Side-chain swaps in a minibinder against a Kitasatospora ricin-domain protein

The starting design was a 66-residue minibinder with three helices, modelled against a RICIN domain-containing protein from an unclassified Kitasatospora.

Target: MQDIKRKRPSARGKLLAPLCAALLTAAASVGATGTASAAGDTGEWLVSSSSQLCADAPGASTRWGTHVDQWDCVSQSNELWIRQKVRTVKGKAYYLLKNTATRLCMNVDHARRDNGAPIIEWGCNSSSDNELWHPILITDNSQEWVNLRSNKCLTVAGDAHDNGAWLIQYDCGRHGDQIWITSGG

Starting design: MDKVKIKPTDENPDEYYEIGYLVQGAFERHLPGEPDENEKQMALLQELLAMTKEEREAYIKEHLEK

A model of the two together, with the target as the first chain:
């Protein structure tokens, strides 16, 4: 009985170690600048003025392509977003919106320009116009967020008031489902 | 292609997202949820986009689809 050790092939033999080690080491050297700018920032809730729910990275998933949704505002969740300034275009400051839990950024799926395109979490890329957002102030602590590539606003799909409703982009119109109240985390 | 002129969502979005999802799948088998892995995943994506199409397809077949 002890001679029969069914040592199943482990997944570690299929590990992408050479890929990760060689490429990740070089990328880590280049990518250090992004973390320095966010070092002191605990992030903010983005609260929909229509639903009173918070922009959320569901389950704190780090899977690229996960849809950003709205959810009940909680203090210990993946509901905190850091606005990291990247550049100014025609006098407007543009920011990455980086989730503090996942470290991913709000992205318009497939760089679509049409109304209803979903907002996903994706690897932060400061060179991507599709991940850059400008705040149009509505009040002292509320704004619309306008995508640099599409010129459309971060919006709750269908003005939904339910947990789990997706965020999308839509034509800016100062509607409550595109007005986001910011509150410090 | 200049090394800093990659605009993955503006100039070639279908290819950019296709490769991005493939890279994500490769890292998912490794260890999901690590915060610094996103920077590493982005770096691999940028490396692949800098290759010629033929080089990239060979690399993907040899290292990422296995």
């Amino acid at each position: 009985m002890q001679d029969i050790k069914r040592k199943r092939p482990s997944a570690r033999g299929k590990l992408l170690a050479p890929l990760c080690a060689a490429l990740l080491t070089a990328a880590a050297s280049v990518g250090a600048t992004g973390t320095a700018s966010a070092a002191g920032d605990t992030g903010e809730w983005l609260v929909s003025s229509s639903s009173q729910l918070c922009a959320d990275a569901p389950g704190a998933s780090t899977r690229w392509g996960t849809h950003v949704d709205q959810w009940d505002c909680v203090s210990q969740s993946n509901e905190l977003w850091i606005r990291q300034k990247v550049r100014t275009v025609k006098g407007k400051a543009y920011y990455l919106l980086k989730n503090t839990a996942t470290r991913l950024c709000m992205n318009v799926d497939h760089a679509r320009r049409d109304n209803g395109a979903p907002i996903i979490e994706w690897g932060c890329n400061s060179s991507s116009d599709n991940e850059l957002w400008h705040p149009i102030l509505i009040t002292d602590n509320s704004q619309e967020w306008v995508n640099l590539r599409s010129n459309k606003c971060l919006t709750v799909a269908g003005d939904a008031h339910d947990n789990g409703a997706w965020l999308i982009q839509y034509d800016c119109g100062r509607h409550g489902d595109q007005i986001w109240i910011t509150s410090g985390g | 292609m200049d090394k800093v002129k990659i605009k993955p969502t503006d100039e070639n979005p279908d290819e950019y997202y296709e490769i991005g999802y493939l890279v994500q799948g490769a890292f998912e088998r490794h260890l999901p949820g690590e915060p610094d892995e996103n920077e590493k995943q982005m770096a691999l994506l940028q490396e692949l986009l800098a290759m010629t199409k033929e080089e990239r397809e060979a690399y993907i077949k040899e290292h990422l689809e296995k």

The binder's first helix laid Tyr16, Tyr17 and Tyr21 against the target's Trp122, and its second gathered Asn38, Gln41, Met42 and Leu45 around the target's Trp64. Binder Asp10 and Glu28 formed salt bridges to target Arg149 and Arg63, respectively. Nothing was measured: all structures and outcomes here came from prediction. Each trial was compared with the reference, the best design up to that point.

Trial 1 made K5F and H63Y, where neither old residue had steady target contact. The target was predicted to find this a far tighter partner, and it became the reference. In a shifted pose, Phe5 lay against target Asn125 and made a backbone hydrogen bond to target Ser127, while Tyr63 stayed free. Anchoring the binder's N-terminal loop probably helped, though the swaps were not tested separately.

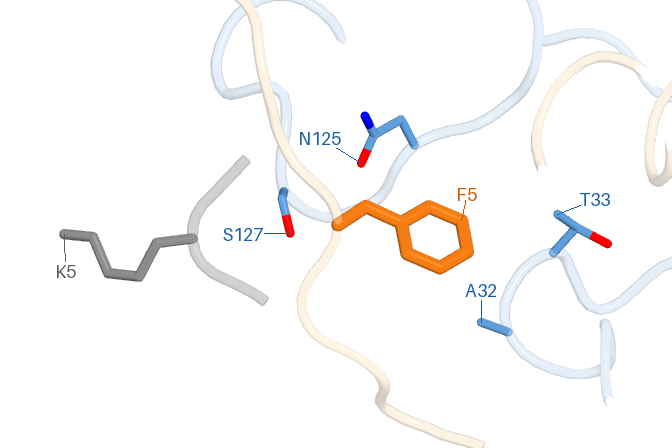
K5F near target Asn125 and Ser127, with the old binder overlaid on the new pose (old side chain gray, new orange, target residues blue). These views use one predicted model apiece and draw its polar contacts as dashes; a bond that most other predictions lack is treated as absent in the text.

Trial 2 combined M1D and Q24E. Met1 had no steady contact; Gln24 rested against target Arg63 and Trp64 and hydrogen-bonded to the latter's backbone. Predicted binding was far weaker than the reference's. The variant could not be placed reliably, perhaps because glutamate lacks glutamine's hydrogen-bond donor and is costly to bury.

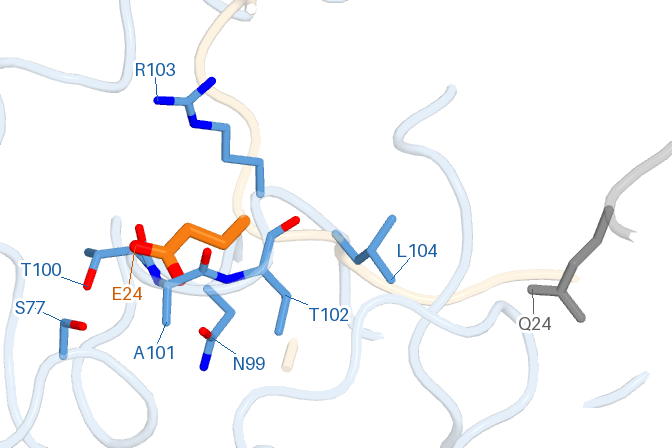
Q24E overlaid on the earlier pose, near target Thr102, Arg103 and Leu104.

Trial 3 introduced E28K and L44F. Glu28 had paired with target Arg63, and Leu44 touched target Leu19. The swaps sharply reduced computed affinity. Lys28 hydrogen-bonded to target Thr62 instead, Phe44 still met target Leu19, and the pose shifted, undoing the contacts of binder Phe5. Reversing a charge beside an arginine was a plausible cause.

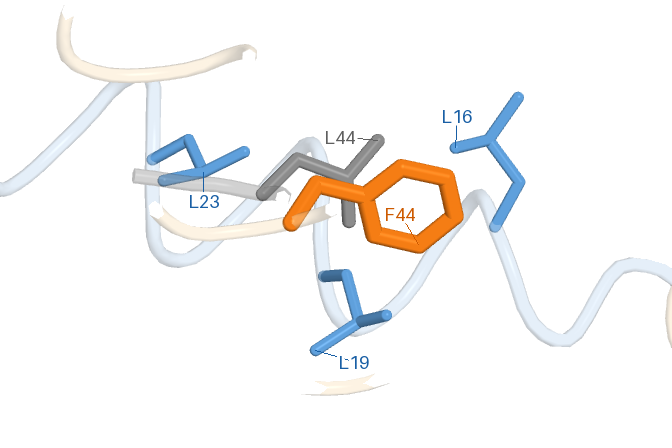
L44F with target Leu16, Leu19 and Leu23.

Trial 4 made D36E and L45S. Asp36 had no steady contact, while Leu45 leaned on target Trp64. The result was a much looser predicted partner, with no dependable pose. Serine is small and polar, so it probably left the tryptophan poorly covered.

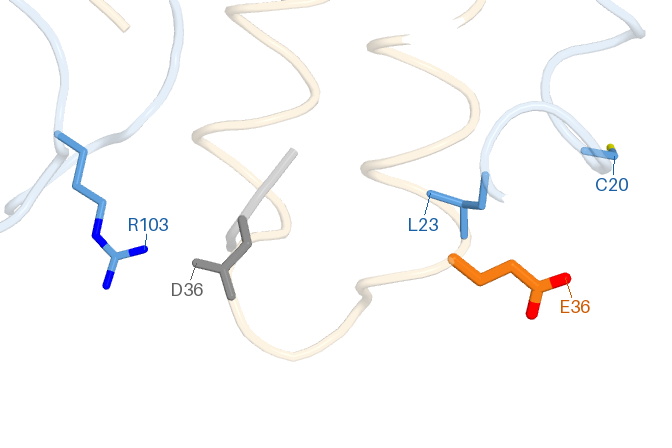
D36E overlaid on the earlier pose, near target Cys20, Leu23 and Arg103.

Trial 5 paired E28I, at the salt bridge to target Arg63, with E39F, where glutamate grazed target Val30. The variant was expected to bind far less strongly than the reference. No convincing complex emerged; losing the bridge or exposing hydrophobic side chains could have contributed.

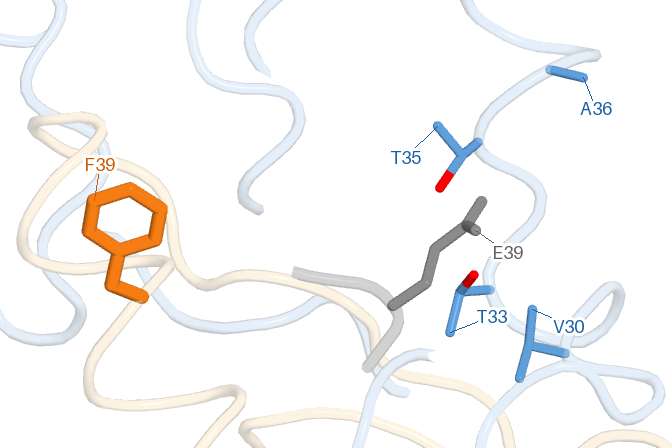
E39F overlaid on the earlier pose, near target Val30, Thr33 and Thr35.

Trial 6 made P13A and L31V. Pro13 brushed target His110 and Ala111, and Leu31 touched target Leu23. The swaps enhanced predicted affinity and were carried forward. Ala13 only skimmed target His110 and Val31 lost contact, but the pose shifted, bringing binder Phe27 to target Leu24 and binder Met42 to target Asn125. Any benefit was probably indirect.

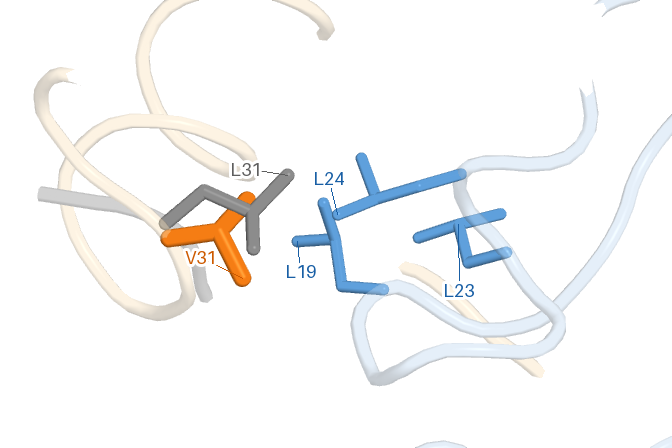
L31V with target Leu19, Leu23 and Leu24.

Trial 7 combined I6A and D10E. Ile6 made a backbone hydrogen bond to target Asn125, and Asp10 bridged target Arg113 and Arg149. The target was predicted to hold this variant far more loosely. Those interactions all survived, but the pose moved and binder Leu45 left target Trp64. The longer acid or the smaller hydrophobic residue may have unsettled the fit.

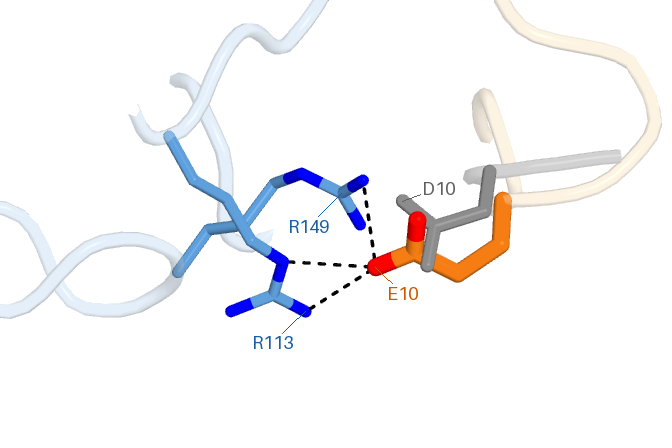
D10E with target Arg113 and Arg149.

Trial 8 made E37A, at a second-helix position without steady contact. Modelled binding was stronger, and the variant became the reference. Ala37 made no contact either; binder Phe27 moved from target Leu24 to Leu23, and binder Gln24 lost its hydrogen bond. The contacts did not explain the gain, though alanine does favor helices.

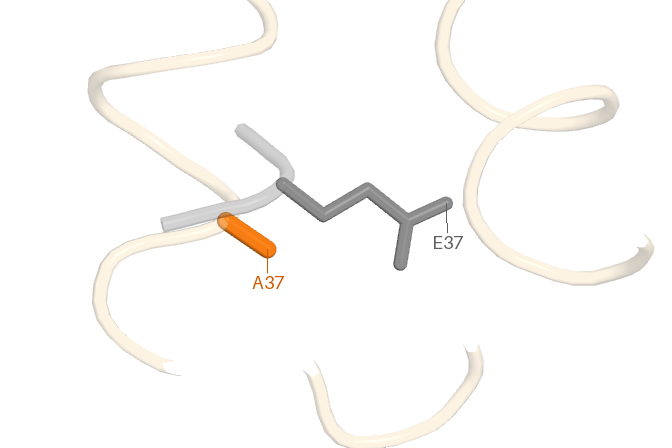
E37A, with no target residue close enough to draw.

Trial 9 made F27L and Y63K. Phe27 touched target Leu23, and Tyr63 by now lay across target Ala17, Pro18 and Leu19. The swaps reduced predicted affinity. Neither replacement held contact, and the shifted pose lost salt bridges to target Arg103 and Asp129. The aromatic rings seemed better suited to this hydrophobic stretch.

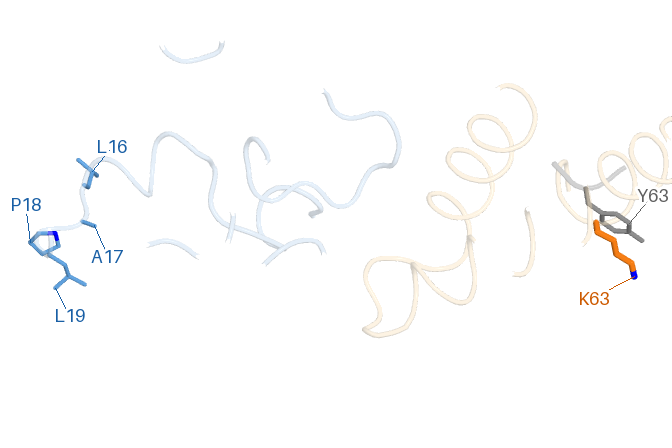
Y63K with target Leu16, Ala17, Pro18 and Leu19.

Trial 10 introduced V4Y and P8R. Val4 grazed target Ser127, and Pro8 nestled against target Ala111 and Ser128. This made a far looser predicted partner, whose position was uncertain. Proline may have kept the loop in a shape that a long, flexible side chain could not maintain.

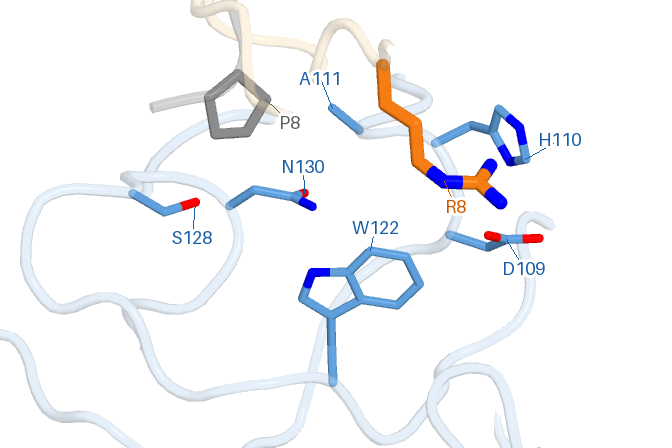
P8R overlaid on the earlier pose, near target His110, Ala111 and Ser128.

Trial 11 paired P8Q with Y63M, replacing the proline against target Ala111 and Ser128 and the tyrosine over target Ala17 to Leu19. Computed binding fell far below the reference's. Gln8 made only glancing contacts and Met63 none that lasted, again suggesting that the compact proline, the broad ring or both mattered.

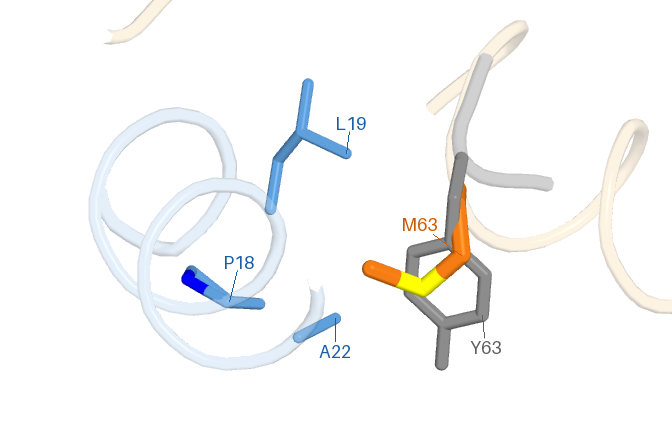
Y63M near target Pro18, Leu19 and Ala22, with the old binder overlaid on the new pose.

Trial 12 made F5W and Y59R. Phe5 engaged target Asn125 and Ser127, and Tyr59 touched target Leu15. The swaps lowered predicted affinity. In a shifted pose, Trp5 still met target Asn125 but lost the backbone hydrogen bond, and Arg59 had no steady contact. The larger ring may have displaced the loop, and arginine is a poor match for leucine.

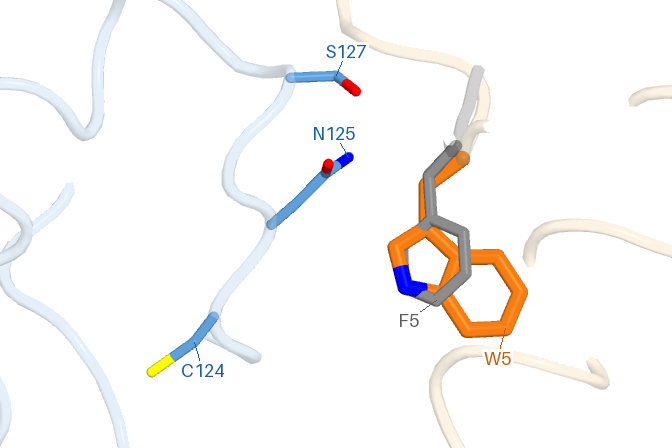
F5W with target Cys124, Asn125 and Ser127.

Trial 13 combined G20F and E39K. Gly20 sat lightly against target Trp64 and Trp122, and Glu39 paired with target Arg103. The target was expected to find this a much looser partner. No reliable pose was found, consistent with crowding at the tryptophans, repulsion from the arginine, or both.

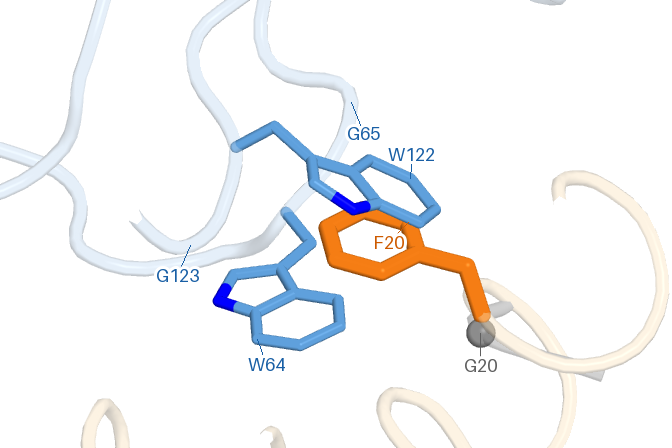
G20F overlaid on the earlier pose, near target Trp64, Gly65 and Trp122.

Trial 14 made K7L and M42E. Lys7 lay along target Ser127 and Ser128 and bridged to target Asp129; Met42 covered target Trp64, Gly123 and Asn125. Predicted binding was far weaker. Leu7 kept the serine contacts without the salt bridge, and Glu42 hydrogen-bonded to target Asn125 but left the tryptophan. The new bond apparently could not repay those losses.

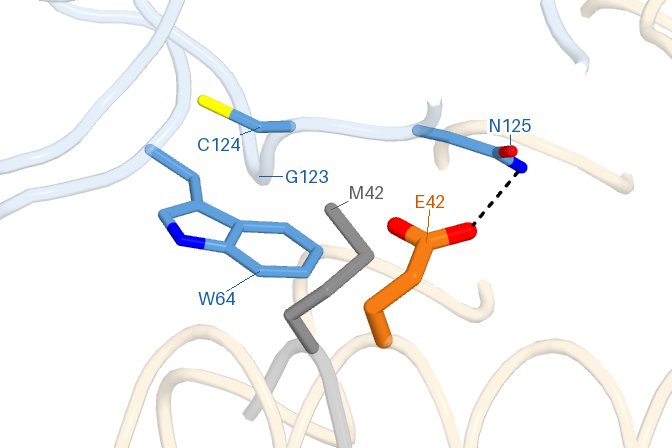
M42E with target Trp64, Gly123 and Asn125.

Trial 15 made E28A and Y63H, at the bridge to target Arg63 and the patch around target Pro18. The swaps reduced modelled affinity. Neither new residue held contact, and the pose shifted, taking binder Leu45 off target Trp64. Both old side chains may have steadied the binder.

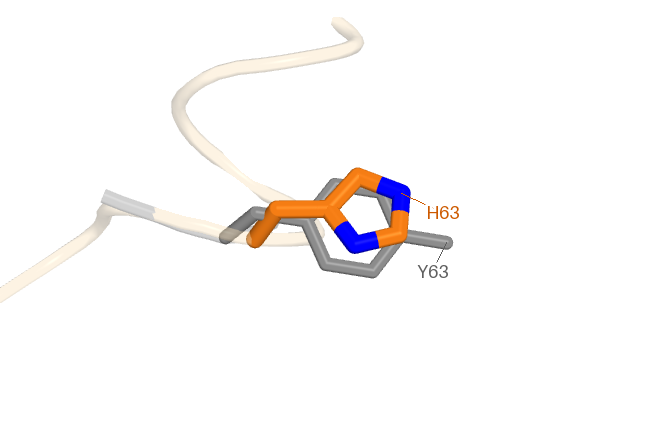
Y63H with the old binder overlaid on the new pose and no target residue close enough to draw.

The best design came from trial 8 and carried K5F, P13A, L31V, E37A and H63Y. It was predicted to bind far better than the start, with a confidently modelled interface.

Final design: MDKVFIKPTDENADEYYEIGYLVQGAFERHVPGEPDANEKQMALLQELLAMTKEEREAYIKEYLEK

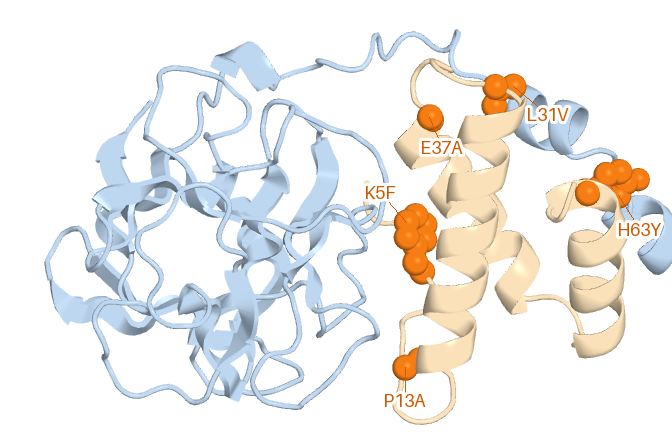
The final complex, with the target pale blue, the binder pale orange and the changed side chains as orange spheres.

The predictions favored covering the target's two tryptophans: binder Tyr17 and Tyr21 at Trp122, and uncharged Gln24, Asn38, Gln41, Met42 and Leu45 at Trp64, with a small residue at binder position 20. The binder's N-terminal loop did best with Phe5 and Pro8, along target Asn125 to Ser128. Aromatics at binder positions 27, 59 and 63 suited the hydrophobic stretch from target Leu15 to Leu23. The favored charges were complementary, with binder Asp10, Glu28, Asp36 and Glu39 facing target arginines and binder Lys7 facing target Asp129.

The predictions argued against lysines opposite those arginines, acids or small polar residues over target Trp64, bulk at binder position 20, and replacing binder Pro8. Because nearly all swaps came in pairs, these preferences remained inferences; only the predicted gain from E37A was isolated.